Side-chain recognition between an antibody Fv and a Eucalyptus KH-domain protein

Target, a KH type-2 domain-containing protein from Eucalyptus (possibly a single domain of it): MARKVVIDLMTEDNTRKAKARTIATSAATDVISTRYVGERGTMLEVIAERIEADTVVGKIRKEAKLRDAKLISVGDQN

Starting antibody Fv: VH: EVQLVQSGAEVKKPGESLKISCKGSGYTFTKYWIGWVRQMPGKGLEWMGIIFPKSSYTRYSPSFQGQVTISADKSITTAYLQWSSLKASDTAMYYCARSMPGIETALQHWGQGTLVTVSS VL: DIVMTQTPLSSPVTLGQPASISCRSSQSLLGSANGLDFYWLQQRPGQPPRLLIYELFIRASGVPDRFSGSGAGTDFTLKISRVEAEDVGVYYCMQGAYEPPTFGGGTKVEIK

Backbone model:
Amino acid sequence: MARKVVIDLMTEDNTRKAKARTIATSAATDVISTRYVGERGTMLEVIAERIEADTVVGKIRKEAKLRDAKLISVGDQN
Amino acid sequence: EVQLVQSGAEVKKPGESLKISCKGSGYTFTKYWIGWVRQMPGKGLEWMGIIFPKSSYTRYSPSFQGQVTISADKSITTAYLQWSSLKASDTAMYYCARSMPGIETALQHWGQGTLVTVSS
Amino acid sequence: DIVMTQTPLSSPVTLGQPASISCRSSQSLLGSANGLDFYWLQQRPGQPPRLLIYELFIRASGVPDRFSGSGAGTDFTLKISRVEAEDVGVYYCMQGAYEPPTFGGGTKVEIK
């Protein structure tokens, strides 16, 4: 069963958003899709077979320099 | 090495059916989207639709919904594009393309194309 | 459907000189949940398309650094800093921000 994680990146900066998406795709196992969601496109939705949400958020904060990025939700994708 | 190998050129008459293929190799077939793109002679590119082979989940451009069927057989790592009744306006080059992981619209690897000619 | 309008339709360029290709979307891609799903493709004569730029500005593997993408909202640009003979072909923009994904009409780059 795939997992769905939503992370608020707290930025509209396209360079940092793209870095965050790459980090998430690399850190999760068997990524099915990634999407920018939310009214201003500041949230990253990741659907993957396995994803350690806290680890991914930590990597985004450090490596994409998005200190305010935060986990919004974790759940099963059906 | 990732490869997408498409079936050979086709010459058909209007009203005939056709199923062309796209065989993937060098990667785990079920973990990536396969898309189909049309290029009419001397024209640009048109996104037709996409399939995720693990689930057979398929999306179509409205222009192609009901006009073609996209399918996959994961046991032989092959995606298909098919018509039940060809029209002369279906004359075109057809490409399959594999996505980047996690970004279904990022068409990273392309097949060589299948030329379909439909004429009386 | 989002209409992607490319200019110029044809860009004859002297070898070693820069080229700039514009793509305009019929509505803002920044207002979309998938606003970074913007691409540039290259189609050399007689070849399938090749992914050049994804995520607006990221070069795909094997793409030389003379290619760069930029843009925001409705206006997007591909630049080739110094055109080489191998750059001859048709360039397409593509958006994946709104369903269905759509391509621009293409810009032919040729050596004059």

The site spanned a helical face of the target, from N14 to T25, a strand from I32 to V37, and nearby loops. Binder residues are marked VH or VL and numbered sequentially along each chain; unmarked residues belong to the target. All structures and effects on binding described here came from computation rather than experiment.

At the start, VH W33 and VH G102 hydrogen-bonded to the strand, while VH K31 and VH K54 formed salt bridges with D30 and E49. VL D37 and VL E55 both paired with R21 on the helical face. Each round made substitutions in the working design, meaning the best design up to that point.

1. VH F52I and VL L56F together scored far below the starting design. The ring of VH F52, in CDR-H2, had rested against I32, whereas VL L56, in CDR-L2, had only grazed N14. The variant could not be placed reliably on the target, so its contacts offered no explanation, and neither substitution could be singled out. Both were discarded.

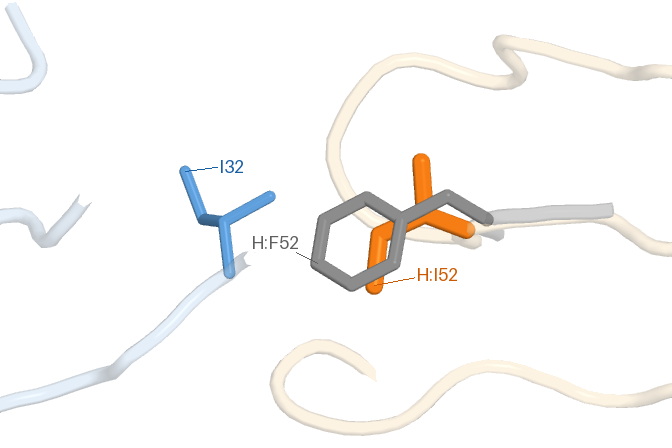
VH F52I beside I32, with the old side chain in gray, the new one in orange and the target residue in blue. In every panel, a dashed line is a polar contact in that particular model; only those that persist from model to model count as bonds in the text.

2. With VH F52M alone, predicted binding was weaker. Methionine kept the position hydrophobic but made only slight contact with I32. A flexible chain probably covered this branched side chain less well than a broad, rigid ring, and phenylalanine was retained.

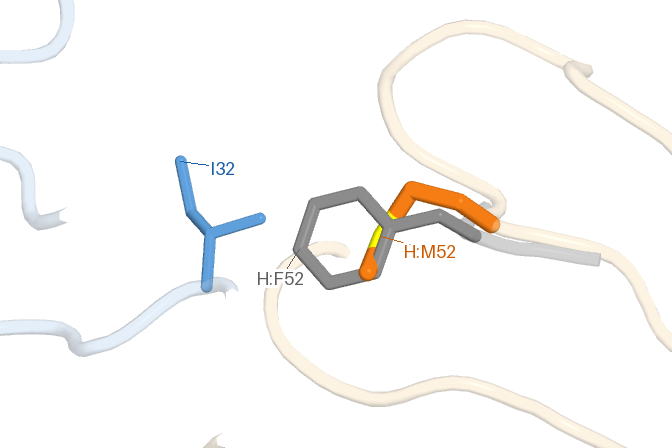
VH F52M shown with target residue I32.

3. VH F52N was predicted to bind worse than the starting design. The small, polar asparagine scarcely reached I32, and elsewhere VH P101 lost its contact with T25. Taken with the methionine result, this suggested that full nonpolar coverage of I32 mattered. The starting design stayed in place.

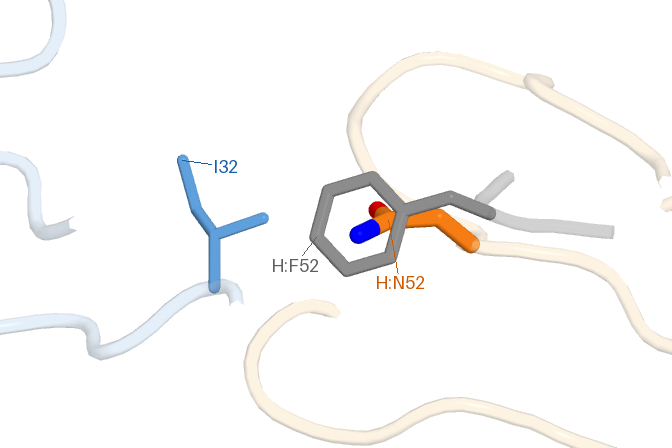
VH F52N next to I32 of the target.

4. The substitution VH G102F gave much weaker predicted binding and was rejected. This CDR-H3 position kept its backbone hydrogen bonds to T34, and the new ring lay against T25 and V31. Hydrogen bonds also appeared from VH E104 to S33 and from VL N34 to Y36, but VH K31 lost its close fit against D30, as did VH P101 against T25. The ring may have won its contacts by displacing its neighbours.

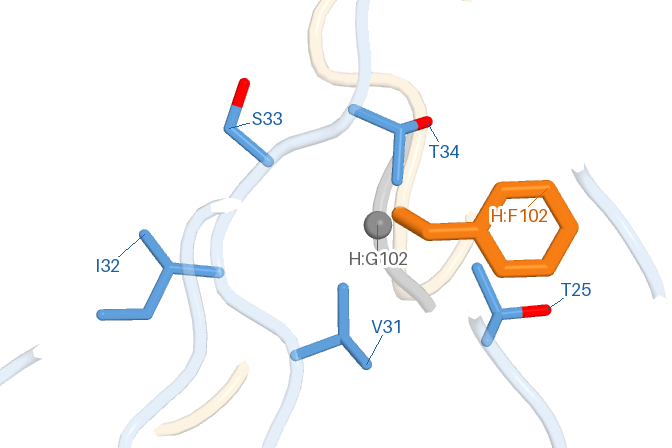
VH G102F among target residues T25, V31, I32, S33 and T34.

5. VH I103R was predicted to bind better and became the working design. Isoleucine had lain against R21, and arginine did the same while bringing a second positive charge close to it, so the contacts did not readily explain the gain. One possibility was that the two arginines stacked, as their flat guanidinium groups can, with the acidic VL partners of R21 offsetting the repulsion.

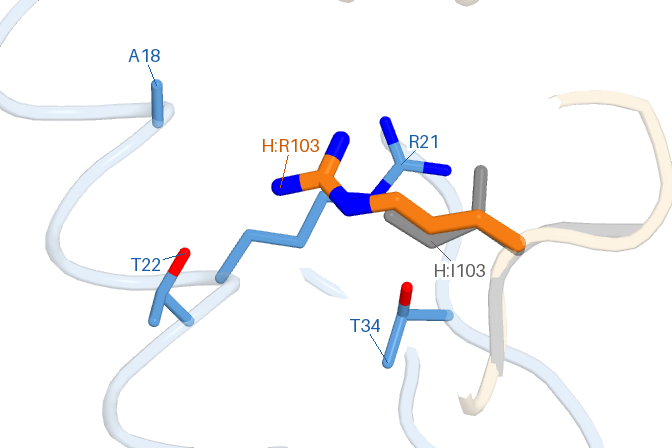
VH I103R with A18, R21, T22 and T34 of the target.

6. The pair VH Y57D and VH Q108E scored above the working design, and both were carried forward. Neither position, in CDR-H2 and CDR-H3 respectively, had a lasting contact with the target before or after. The added negative charge might have acted at a distance or altered the loops, but no direct interaction accounted for the result.

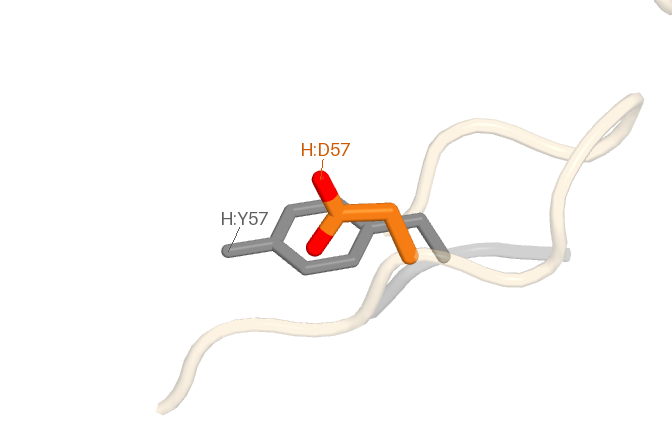
VH Y57D, with no target residue near enough to be drawn.

7. With VH P101L and VL A33P, the Fv was predicted to bind more tightly, and both entered the working design. Each position kept its partner, VH L101 lying against T25 and VL P33 against V37. VH E104 gained a hydrogen bond to S33, while VH K31 fitted less closely against D30 but kept its salt bridge. Leucine may have let CDR-H3 settle differently, and proline may have stiffened CDR-L1, though the round could not apportion the benefit.

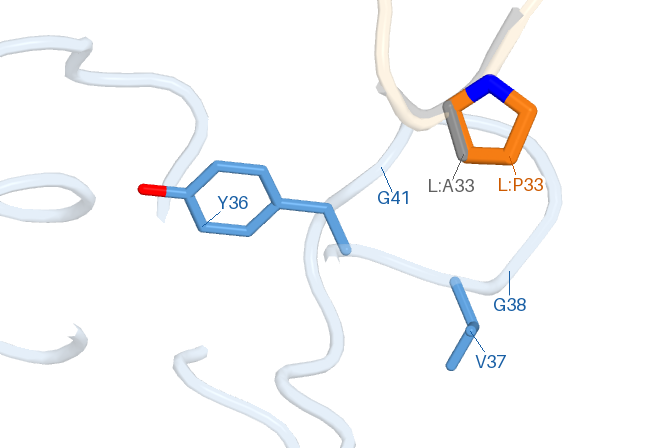
VL A33P alongside target residues Y36, V37, G38 and G41.

8. Combining VH G102H with VL P33N made predicted binding far weaker. VH G102 had held T34 through its backbone and VL P33 had covered V37, but no dependable arrangement of the new complex emerged. Crowding at the former glycine would have been consistent with round 4, although the VL substitution could also have contributed. Neither was kept.

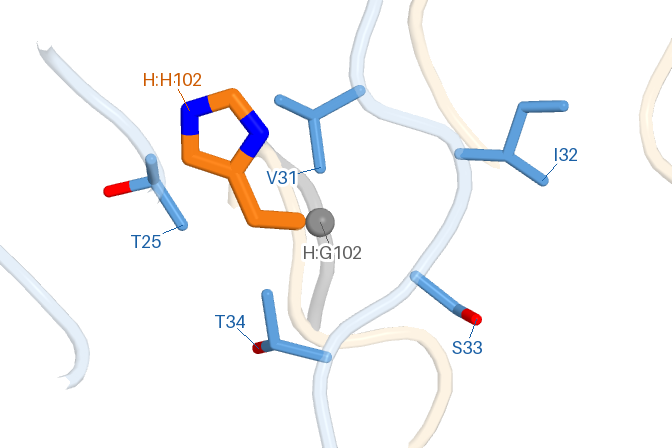
VH G102H shown with T25 and the target segment from V31 to T34.

9. VH L101P and VH R103I, which restored two starting residues, scored below the working design. Isoleucine still lay against R21, but proline only brushed T25. The hydrogen bond from VH E104 to S33 disappeared, and VL E55 fitted less closely against Y36. Renewed contacts of VH K31 with D30 and VL L36 with K17 apparently did not compensate, so the leucine and arginine stayed.

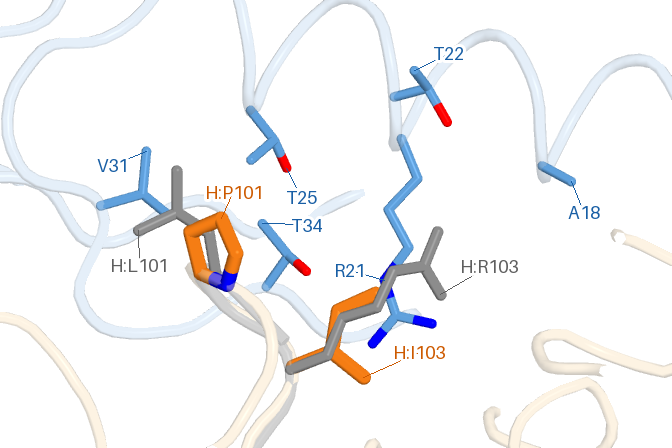
VH L101P and VH R103I with target residues A18, R21, T22, T25, V31 and T34.

10. A variant carrying VH G102N and VL L36H was expected to be a much weaker binder and was set aside. It replaced both the glycine bonded to T34 and a CDR-L1 leucine that had nestled against N14 and Y36. Its position on the target was too uncertain for new contacts to be read, and either substitution could have been responsible.

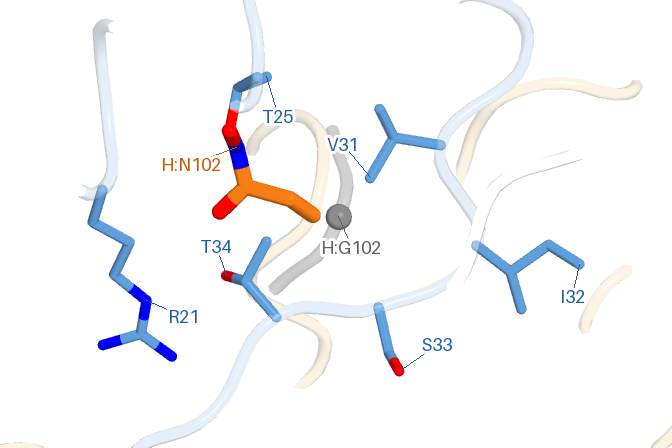
VH G102N near R21, T25 and residues V31 to T34 of the target.

11. After VH K31Y and VH L101M, the Fv was predicted to bind more weakly. In CDR-H1, tyrosine lay against D30 and hydrogen-bonded to it, replacing the salt bridge made by lysine. Methionine met V31 where leucine had met T25, and VH E104 lost its bond to S33. Giving up the charge pair, the helix contact or both may have caused the decline, and the working design was unchanged.

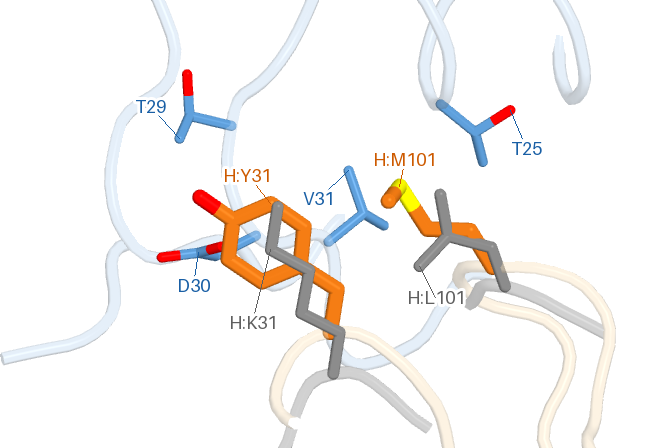
VH K31Y and VH L101M beside target residues T25, T29, D30 and V31.

12. Pairing VH L101M with VL D37P gave a design that scored far below the working design. Methionine again left T25, this time for D30 and V31. Proline abolished the salt bridge from VL D37 to R21, and nearby VL N34 lost its hydrogen bond to the Y36 backbone. Gains elsewhere, including a backbone bond from VH G102 to V31, did not rescue the variant. Proline may have distorted CDR-L1 as well as removing a charge, but it was not tested alone. Both substitutions were dropped.

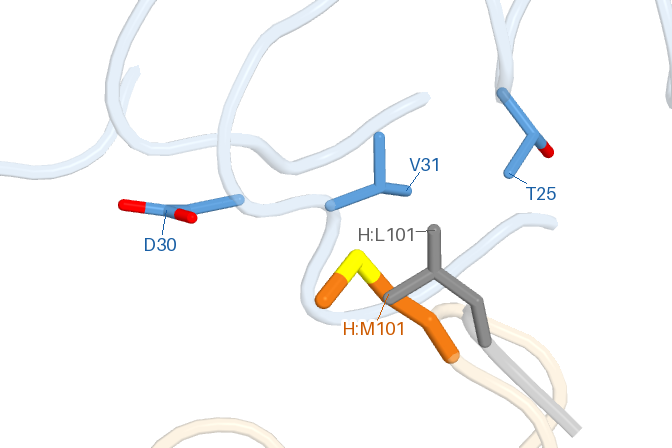
VH L101M with T25, D30 and V31 of the target.

13. VH F52V with VL L36D was predicted to bind much worse and was not adopted. Valine made no sustained contact with I32, in keeping with the earlier evidence for a ring there. Aspartate stayed against N14 and formed a salt bridge with K17, but gave up the leucine's contact with Y36. Among other shifts, VH R103 gained a hydrogen bond to T22 and VH E104 lost its bond to S33. The new polar interactions seemed a poor exchange for the nonpolar contacts lost at the two positions.

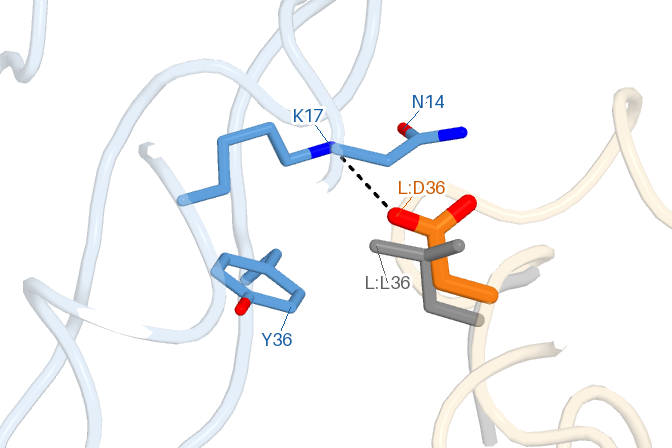
VL L36D among target residues N14, K17 and Y36.

14. VH T105N and VL P33G left predicted binding about the same, and the working design stood. Neither threonine nor asparagine at VH 105 engaged the target steadily. Glycine traded the proline's firm contact with V37 for glancing ones with Y36, V37, G38 and G41. Elsewhere, VH W33 closed against I32 and VH L101 against V31, while the salt bridge from VL D37 to R21 was lost. These changes may have cancelled, which suggested that losing that bridge was not the whole explanation for round 12.

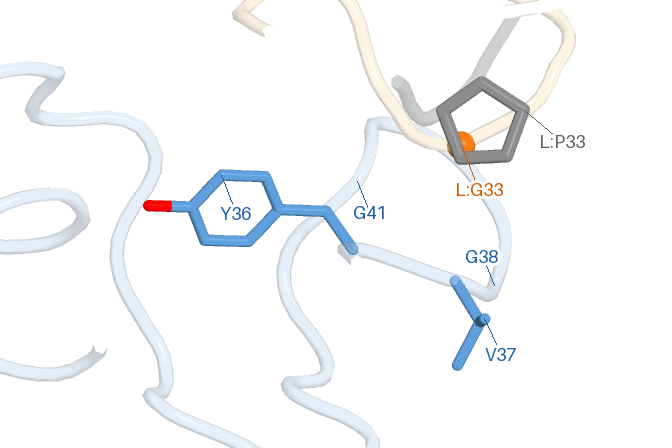
VL P33G shown with Y36, V37, G38 and G41 of the target.

15. On its own, VH G102H scored far below the working design and was rejected. No trustworthy bound structure was obtained, so the fate of the hydrogen bonds to T34 was unknown. The histidine was nevertheless sufficient to produce a large loss like that of round 8. A plausible reading was that a backbone so close to the target strand left little room for a side chain.

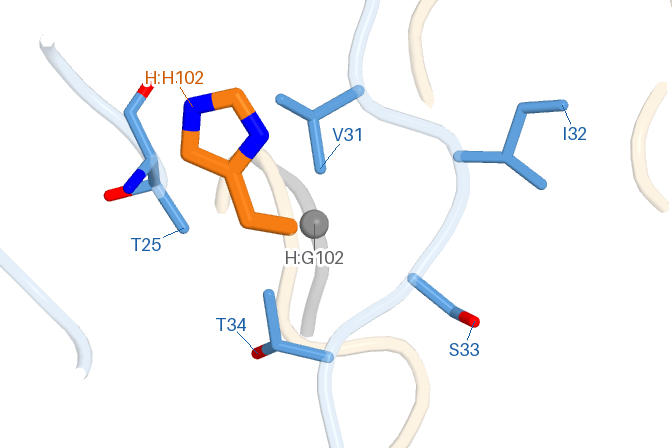
VH G102H beside target residues T25, V31, I32, S33 and T34.

16. Predicted binding was far weaker with VH L101N and VH G102W, and neither was retained. The original residues had contacted T25 and T34 respectively, but the variant could not be positioned with confidence. The bulk of tryptophan fitted the pattern at VH 102, although a cost from the polar asparagine could not be excluded.

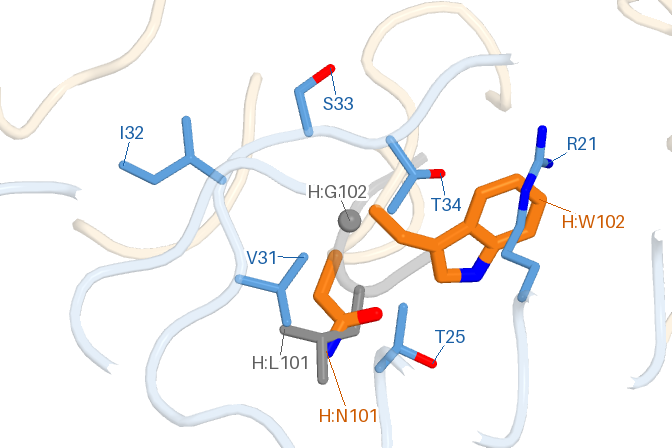
VH L101N and VH G102W with R21, T25 and the target segment from V31 to T34.

The best design overall was the one reached in round 7, carrying VH Y57D, VH P101L, VH I103R, VH Q108E and VL A33P. It was predicted to bind far better than the starting Fv, and its interface was modelled with confidence.

Final design: VH: EVQLVQSGAEVKKPGESLKISCKGSGYTFTKYWIGWVRQMPGKGLEWMGIIFPKSSDTRYSPSFQGQVTISADKSITTAYLQWSSLKASDTAMYYCARSMLGRETALEHWGQGTLVTVSS VL: DIVMTQTPLSSPVTLGQPASISCRSSQSLLGSPNGLDFYWLQQRPGQPPRLLIYELFIRASGVPDRFSGSGAGTDFTLKISRVEAEDVGVYYCMQGAYEPPTFGGGTKVEIK

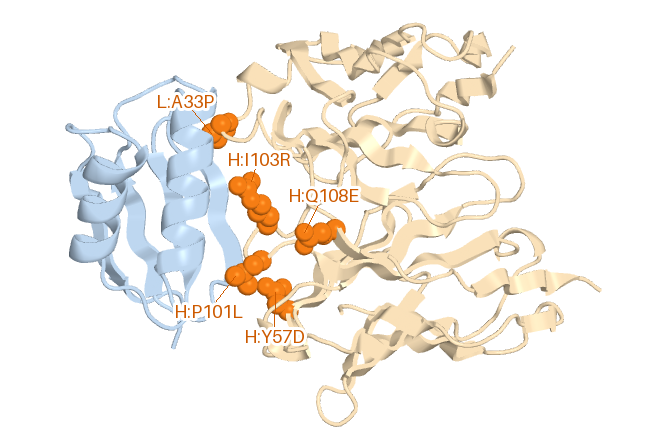
The whole final complex, with the target in pale blue, the binder in pale orange and the side chains that differ from the start as orange spheres.

Along the target strand, the predictions favored glycine at VH 102, with its backbone bonded to T34, and phenylalanine at VH 52, covering I32. Hydrogen bonds from VH W33 to I32, VH E104 to S33 and VL N34 to Y36 accompanied them. The preferred design placed nonpolar side chains around these: VH L101 on T25, VL L36 on N14 and Y36, VL F57 on N14 and T15, and VL P33 on V37, although a variant with glycine at VL 33 scored similarly.

The favored arrangement of charges kept VH K31 and VH K54 opposite D30 and E49, and VL D37 and VL E55 around R21. Arginine was preferred to isoleucine at VH 103 despite the like charge, and acidic residues at VH 57 and VH 108 helped when introduced together, without steady target contact.

The predictions argued most clearly against replacing VH G102 or VH F52 with any of the residues tried. On the weaker evidence of paired substitutions, they also disfavored polar residues at VL 36, proline at VL 37, methionine at VH 101 and tyrosine at VH 31. Extra contacts did not ensure stronger predicted binding when they came at the expense of the existing fit.